# A nanobody against bacterial L-dopachrome isomerase, substitution by substitution

The starting design was a 120-residue nanobody (VHH) that sat with all three CDRs against a short helical stretch and neighbouring loops of bacterial L-dopachrome isomerase. Nothing was assayed: the structures and all effects on binding were predicted by a model.

Target sequence: MPLINIRTSATEITDTNGFLKKVSSKIAELTSKPEIYVMATLEFDAPMLFGGSSEDCCYIEVKSIGGINPSRMSNDLCMLINESLGVQKERIYINFEDIQAKNWGYNATTFG

Starting nanobody: EVQLVESGGRLVRTGGSLRLSCAASGLTGRFVFMSWFRQAPGKEREVVADILVSGGRTWHADFVKGRFTISRDNAKNTVYLQMNSLKPEDTAVYYCARGNPSDDGFPDHWGQGTQVTVSS

Predicted structure:
């Protein structure tokens, strides 16, 4: 039930599957949720502008049924993105959303 | 009341095998998981494997894939961790845990732990 969506203008990701595995494991750790329910998505080489600059940037959405600590998660995710994609931390936006279980559909039902 | 009782931890040689057991009570619910965690000296507790109580879907951490297998016996409400090709870095206290990931307090119940020691 954690979901992380990553969109970046970075163009050269040599191992997208390896990157996504790292992200999925990190989100499971940070949320304390079973990785079975973690979904991670990546869109790279996207047209993006931040602060009027086309220098590489990254937008991240994190949604979860609880387990969100924005300050810790922002720190750890920015480190992971910088180390993996080379995007500077000051060019990373992260939006965090705590979702009620009844509003999270899965397997033709909800978690609520 | 939920009770979790681990057993089977002992000293084994590198390359050896061991099966841990976790007897559980009160395991019902659509999204309830049983998990094995481990904690090595000076390290944080880390998840080793998960099993969904309903339906039996499993997950294993990459550092144990191909070596460890989580399973359950529905009739006995028992979860197992089969540990093969053991290495010294597998030395840890192994904990059985239970919870519903839709709750903020996941996992919500822990066993007392069982020591596994792998000698070189």
């Amino acid at each position: 039930m954690p979901l992380i969506n990553i969109r970046t203008s970075a163009t050269e990701i040599t191992d997208t599957n390896g990157f996504l595995k790292k992200v999925s494991s990190k989100i499971a750790e940070l949320t304390s949720k079973p990785e079975i329910y973690v979904m991670a998505t990546l869109e790279f080489d996207a047209p993006m502008l931040f602060g009027g600059s086309s220098e590489d940037c990254c937008y991240i959405e994190v949604k979860s049924i609880g387990g969100i600590n924005p300050s810790r998660m922002s720190n750890d995710l920015c480190m992971l993105i910088n180390e993996s994609l080379g995007v500077q931390k000051e060019r990373i936006y992260i939006n965090f959303e705590d979702i009620q279980a009844k509003n999270w559909g899965y397997n033709a039902t909800t978690f609520g | 009341e939920v009770q979790l009782v681990e057993s089977g931890g002992r000293l084994v040689r590198t390359g050896g095998s061991l099966r841990l057991s976790c007897a559980a009570s009160g395991l019902t619910g659509r999204f309830v998981f049983m998990s094995w965690f481990r904690q090595a000296p000076g390290k944080e507790r880390e998840v080793v494997a998960d099993i969904l109580v309903s339906g039996g879907r499993t997950w294993h951490a990459d550092f144990v894939k191909g070596r460890f297998t989580i399973s359950r016996d529905n009739a006995k409400n028992t979860v197992y961790l089969q540990m093969n090709s053991l290495k010294p870095e597998d030395t840890a206290v192994y904990y059985c845990a239970r919870g519903n990931p839709s709750d903020d307090g996941f996992p919500d119940h822990w066993g007392q732990g069982t020591q596994v020691t792998v000698s070189s």

Numbering is sequential along each chain, with no antibody scheme. In CDR1, R30 hydrogen-bonded to the target's T109 and the backbone of T110 and G112, while F31 lay against the target's Y106 and F111. The binder's F33, with R57 and W59 from CDR2, covered the target's P34 and its helical residues E35, I36 and Y37. In CDR3, P101 rested on the target's M1, P34 and Y37, and F106 on its K33 and P34. The backbones of P101 and D103 hydrogen-bonded to that same K33.

Each step modified the running best, initially this design, and was compared with it.

## The target's C-terminal loop and helix

Step 1, F31K, was predicted to weaken binding greatly. The phenylalanine had nestled against the target's Y106 and F111, and the lysine variant could not be placed reliably. A flexible, charged side chain was probably a poor partner for those aromatic rings.

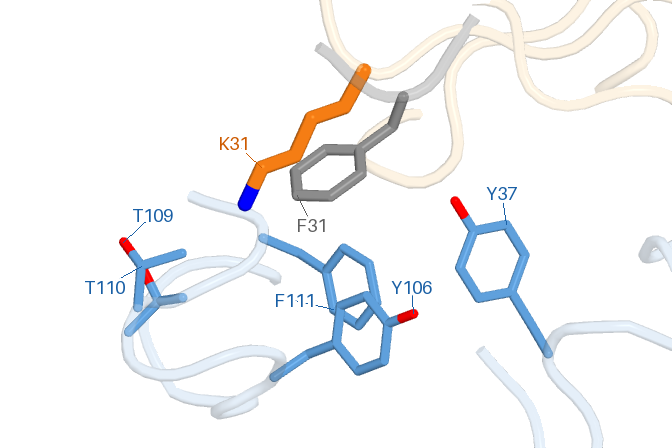
F31K beside the target's Y106 and F111, with the old side chain gray, the new one orange and target residues blue. Each close-up shows one of several predicted models, with close polar atoms joined by dashes; the description keeps to bonds found in a majority of the models.

With R30Y in step 2, predicted affinity decreased sharply. Arginine had made hydrogen bonds to the target's T109, T110 and G112, and no dependable pose emerged with tyrosine. A rigid ring with one hydroxyl presumably could not replace the spread of donors on a guanidinium group.

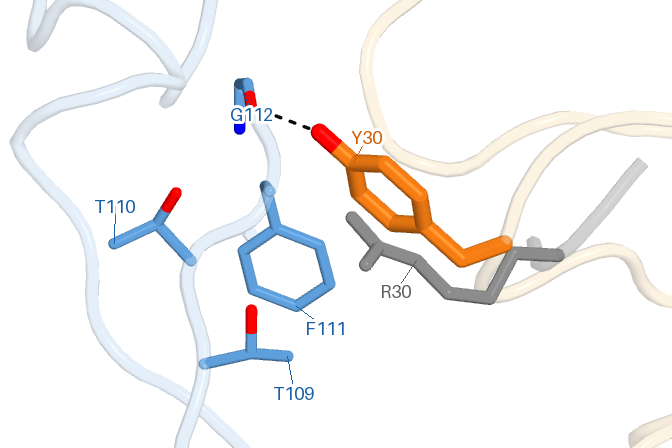
R30Y near the target's T109, T110 and G112.

Step 3, R57A+G99L+G105D, was expected to be a much weaker binder. R57 had leaned on the target's I36, whereas neither CDR3 glycine had a persistent contact. The variant's placement was uncertain. Lost packing or a loop strained by replacing its glycines could each have been responsible.

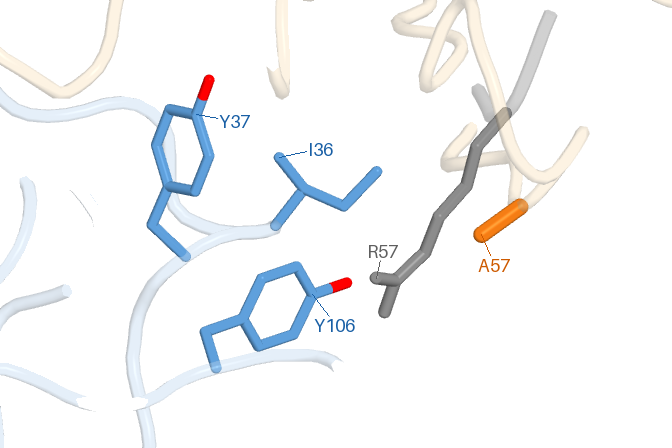
R57A with the target's I36, Y37 and Y106.

In step 4, D50R was predicted to impair binding severely. This CDR2 aspartate had only grazed the target's P34, E35 and I36, and the variant found no convincing pose. There may have been too little room for arginine beside the helix.

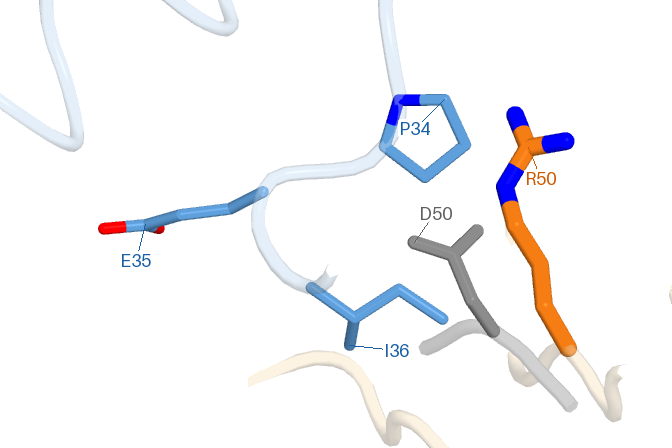
D50R next to the target's P34, E35 and I36.

Step 5 tried R30G, and predicted affinity decreased, though less than with tyrosine. The pose was again unreliable. Glycine has no side chain to reach the target's C-terminal loop, so both replacements suggested that the arginine's hydrogen bonds mattered.

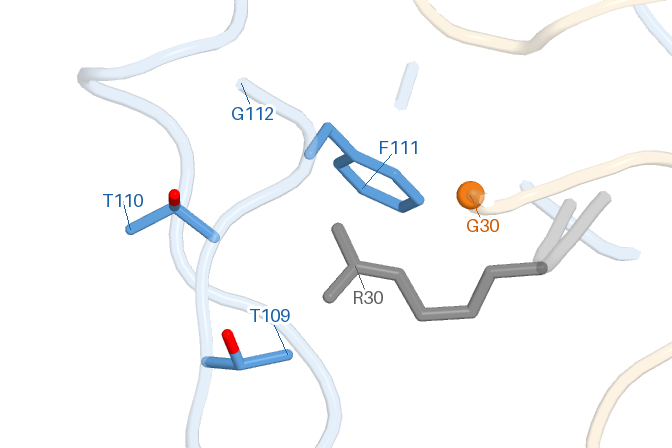
R30G alongside the target's T109, T110 and G112.

D50K, in step 6, was predicted to weaken binding substantially. Where aspartate had skimmed the target's helix, lysine gave no trustworthy arrangement. Like arginine, it added length and reversed the charge, and either might have outweighed any attraction to the target's E35.

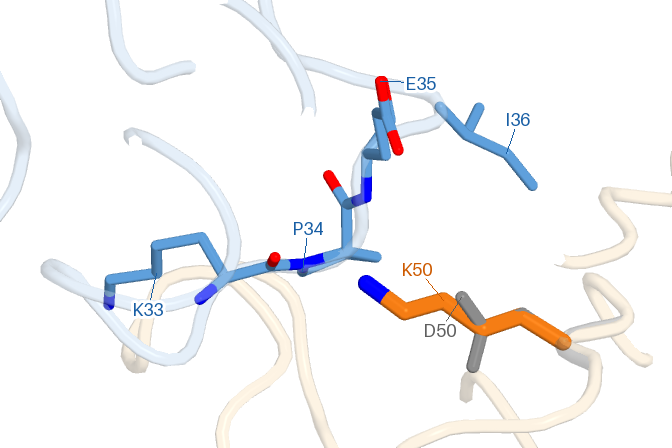
D50K, laid onto the earlier design's pose, near the target's P34, E35 and I36.

Step 7 combined F31V+W59Y+F106N, and predicted affinity decreased steeply. The original aromatics had covered the target's Y106 and F111, E35 and I36, and K33 and P34, respectively. No reliable pose remained. Shrinking a side chain in every CDR likely removed too much packing, although the individual costs could not be separated.

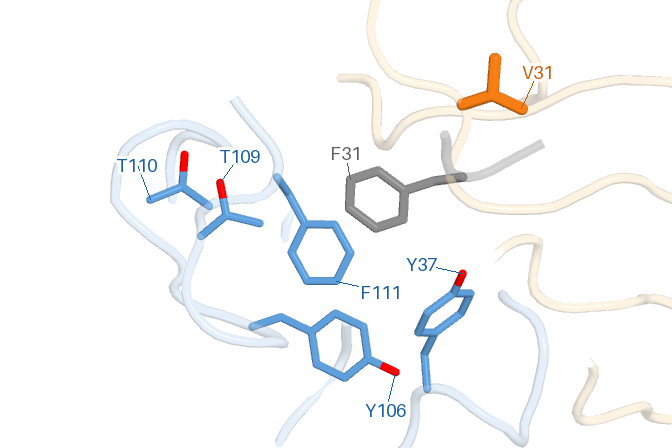
F31V facing the target's Y106 and F111.

## CDR3 and its neighbours around the target's F111 and K33

Step 8, S102I, was predicted to strengthen binding. The CDR3 serine had only brushed the target's M1, I65, A101 and F111, whereas isoleucine settled against F111. That largely nonpolar patch plausibly suited a branched hydrocarbon better than a small hydroxyl group. This variant became the running best.

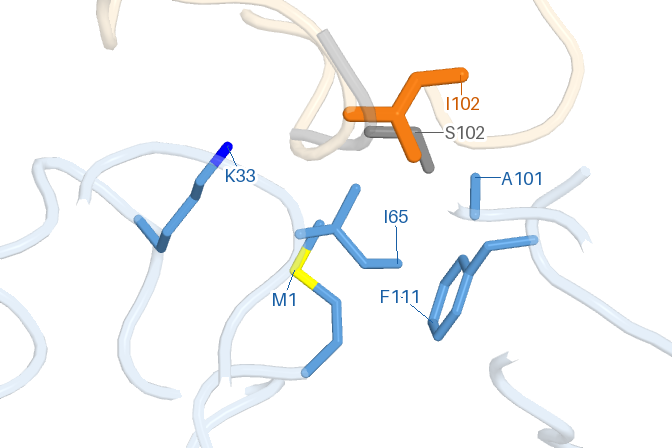
S102I among the target's M1, I65, A101 and F111.

In step 9, R30K+R57I+I102L was expected to give a far weaker binder. In the running best, R30 hydrogen-bonded to the backbone of the target's T110 and G112, and I102 met its F111. R57 lay on the target's I36, hydrogen-bonding to that residue's backbone and to the target's Y106. The variant could not be positioned with confidence. Lost arginine hydrogen bonds were a plausible cause, but leucine's different shape may also have contributed.

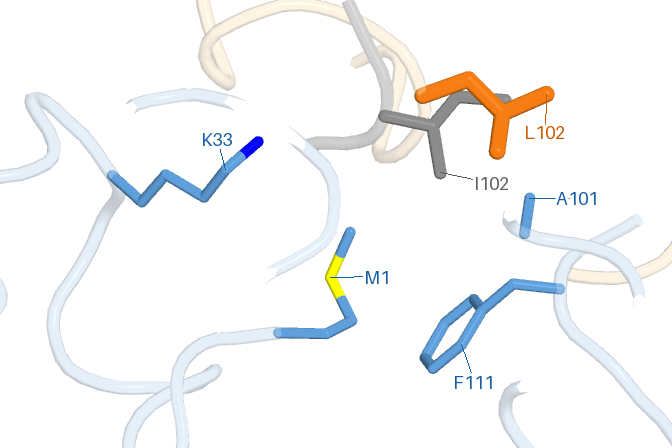
I102L near the target's M1, A101 and F111.

Step 10 introduced S54D+D103S+F106Y, and predicted affinity increased. Position 54 had no lasting target contact before or after. S103 lost the backbone hydrogen bond to the target's K33, and the binder's new Y106 rested on P34 alone, where phenylalanine had by then spanned S32, K33 and P34. Elsewhere, R30 regained its bond to the target's T109, and F31 picked up T110. The local contacts did not explain the gain, which may have reflected better seating of CDR1. All three substitutions were carried forward.

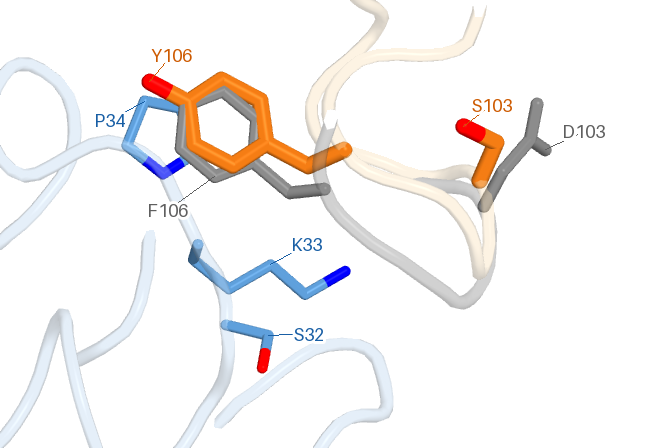
F106Y+D103S beside the target's S32, K33 and P34.

P101T+Y106F, in step 11, was predicted to impair binding greatly. Threonine kept proline's contacts with the target's M1, Y37 and K33 and added P34, while the restored phenylalanine shifted from P34 to S32. Farther away, R30 lost its bond to the target's T109, and F31 came off the target's Y106 and T110. Proline's rigidity may have helped orient the whole binder, but its removal was not tested alone.

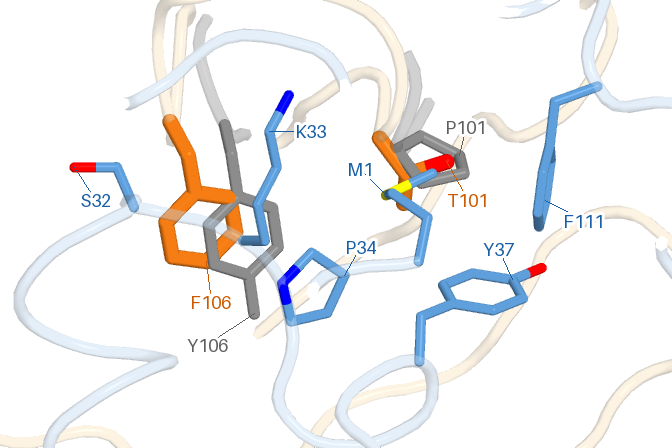
P101T+Y106F with the target's M1, S32, P34 and Y37.

Step 12, R30Y+F33I+D50M, brought a large decrease in predicted affinity. I33 kept the target's P34 and added Y37, and M50 pressed against P34 and I36, which aspartate had scarcely reached. However, Y30 made no sustained contact in place of arginine's hydrogen bonds. The binder's I102 gained a backbone bond to the target's K33 but left M1 and I65, and the binder's K65 approached the target's like-charged K21. Extra packing at the helix apparently could not offset these costs.

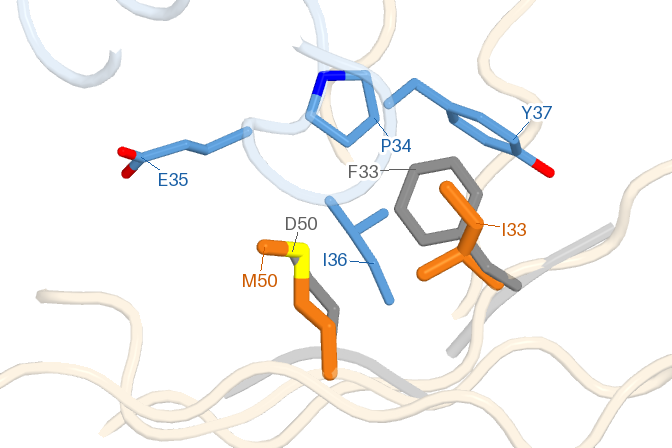
F33I+D50M by the target's P34, I36 and Y37.

The step 13 variant, R30K+R57I+P101V, was expected to be a weaker binder. K30 merely skirted the target's T109 and T110, and I57 stayed on I36 without arginine's hydrogen bonds. V101 preserved proline's contacts and added the target's P34, and the binder's Y106 gained S32. Meanwhile, F31 lost the target's Y106 and T110, and L52 lost I36. The missing hydrogen bonds were a likely cost, and F31 had now loosened in both variants lacking P101.

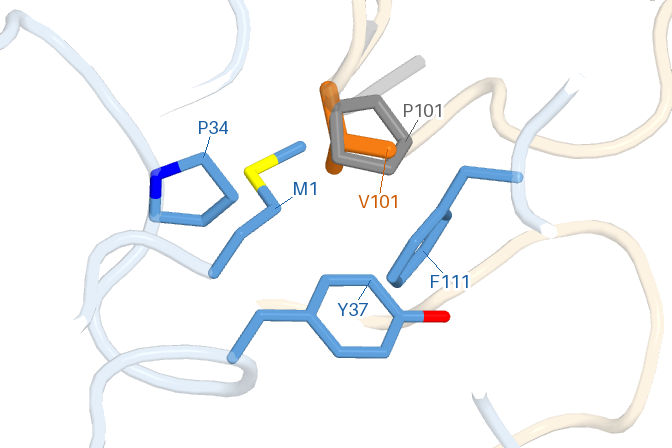
P101V among the target's M1, P34, Y37 and F111.

## CDR2 and CDR3 along the target's S32 to Y37 stretch

Step 14, G55N+P107A, was predicted to improve binding greatly. N55 just reached the target's Y106, where glycine had made no regular contact, and position 107 had no stable target partner as either residue. The binder's Y106 gained the target's S32, but F31 lost T110, and R57 lost both its packing and its hydrogen bond with I36. These contacts did not account for so large a gain; a change in the loops' preferred shapes was one possibility. The pair joined the running best.

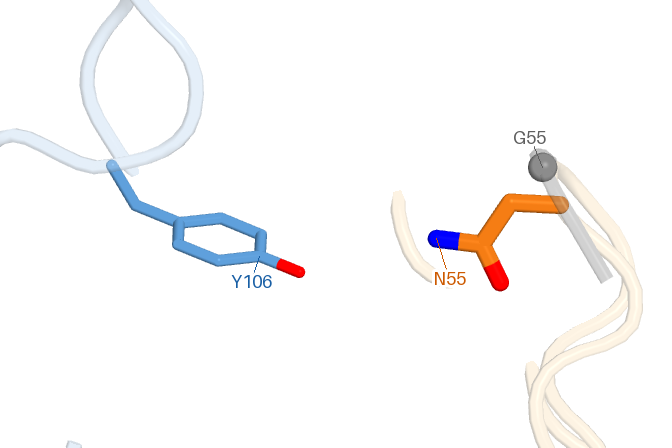
G55N near the target's Y106.

With I102S+Y106W+A107L in step 15, predicted affinity decreased greatly. Serine retained the target's F111 but gave up isoleucine's contacts with I65 and A101. Tryptophan still covered the target's S32, K33 and P34 and added a hydrogen bond to the S32 backbone, while L107 stayed unengaged. F31 gained the target's T109 and a backbone bond to Y37, and P101 gained F111 but lost its bond to K33. Poorer filling of the nonpolar patch would fit step 8, though the other substitutions could have shared the blame.

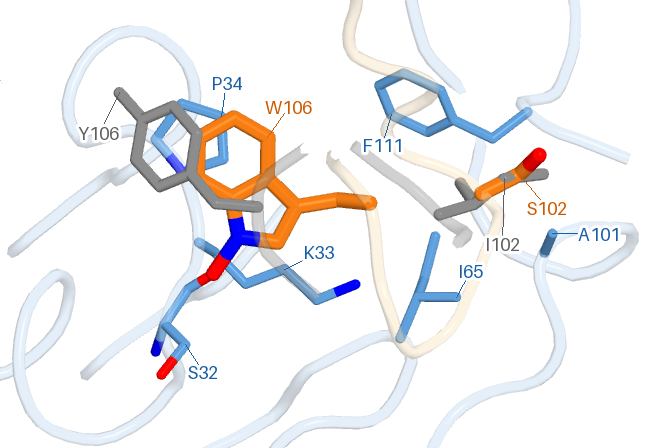
Y106W+I102S, with the old binder laid onto the new pose, near the target's S32, K33, P34, I65, A101 and F111.

Step 16, Y106M, was predicted to weaken binding. Methionine lay along the target's S32, K33 and P34 as tyrosine had, but R30 lost its hydrogen bond to the target's T109. A flat ring may have steadied the binder better than a flexible chain touching the same residues.

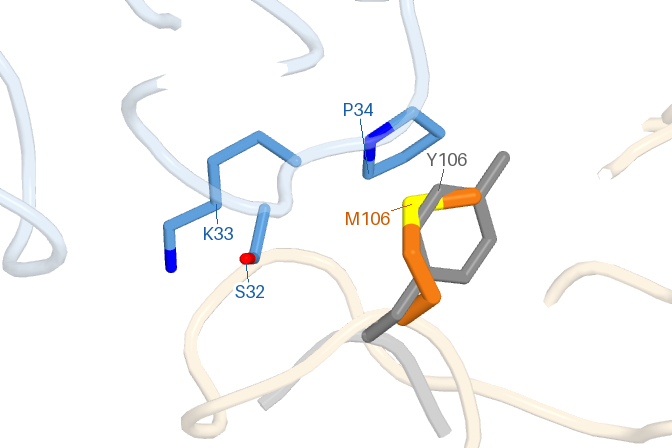
Y106M along the target's S32, K33 and P34.

In step 17, L52Y+T58L was expected to produce a much weaker binder. Y52 sat on the target's I36 and Y37 like the leucine before it, and position 58 still hardly met I36. R57 regained packing on that isoleucine while W59 lost it. The larger ring may have crowded CDR2, or replacing the β-branched threonine may have unsettled its strand.

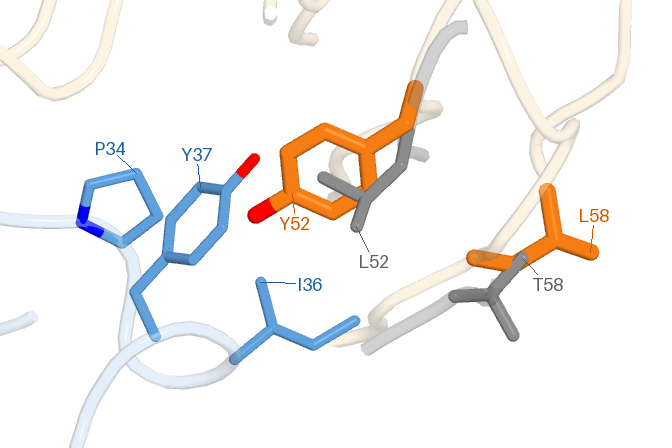
L52Y+T58L next to the target's P34, I36 and Y37.

Step 18, L52W+S103G, was predicted to impair binding heavily. Tryptophan kept the target's I36 and Y37, adding contact with P34 and a hydrogen bond to Y37. The G103 backbone bonded to the target's K33 and R57 to the target's Y106, while R30 lost its bond to T109. The contacts, mostly gains, explained little. Excess bulk at position 52 would fit step 17, but glycine could also have loosened CDR3.

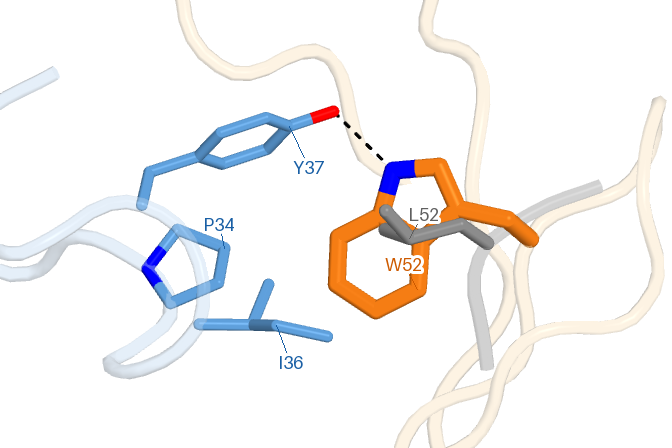
L52W against the target's P34, I36 and Y37.

## The whole interface

The best design overall came from step 14. It carried S54D+G55N+S102I+D103S+F106Y+P107A, had a confidently modelled interface, and was expected to be a much stronger binder than the starting nanobody.

Final nanobody: EVQLVESGGRLVRTGGSLRLSCAASGLTGRFVFMSWFRQAPGKEREVVADILVDNGRTWHADFVKGRFTISRDNAKNTVYLQMNSLKPEDTAVYYCARGNPISDGYADHWGQGTQVTVSS

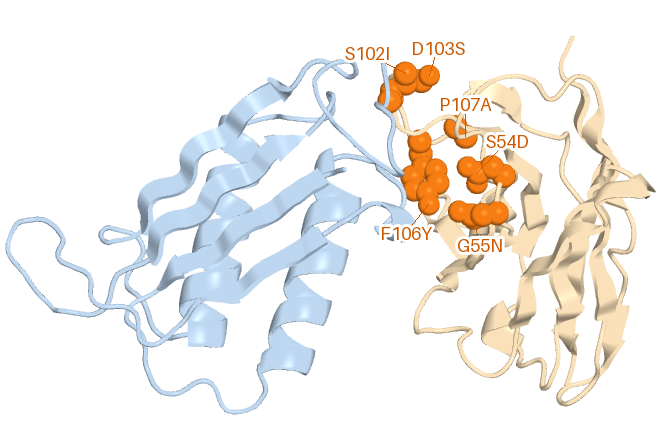
The final complex, with the target pale blue, the binder pale orange and side chains that differ from the start as orange spheres.

The predictions favored a binder that held the target's C-terminal loop with an arginine at position 30 for hydrogen bonds and a phenylalanine at 31 for aromatic packing. Over the target's P34 and helix, they favored the hydrophobic cover of F33, L52 and W59, with the short D50 alongside. In CDR3, they favored proline at 101 against the target's M1 and Y37, isoleucine at 102 against its I65, A101 and F111, and an aromatic ring at 106 along its S32 to P34 stretch. Only S102I was isolated as a predicted gain; the other retained substitutions were favored as groups, G55N+P107A most strongly.

The predictions argued against replacing R30, putting lysine at 31, placing long positive side chains at 50, or exchanging the ring at 106 for methionine. Less directly, since these came in combinations, they disfavored large aromatics at 52 and the loss of R57 or P101. Added local contact often came with lower predicted affinity when CDR1 lost part of its hold, so the favored binder filled the nonpolar patch beside position 102 while keeping R30 and F31 seated.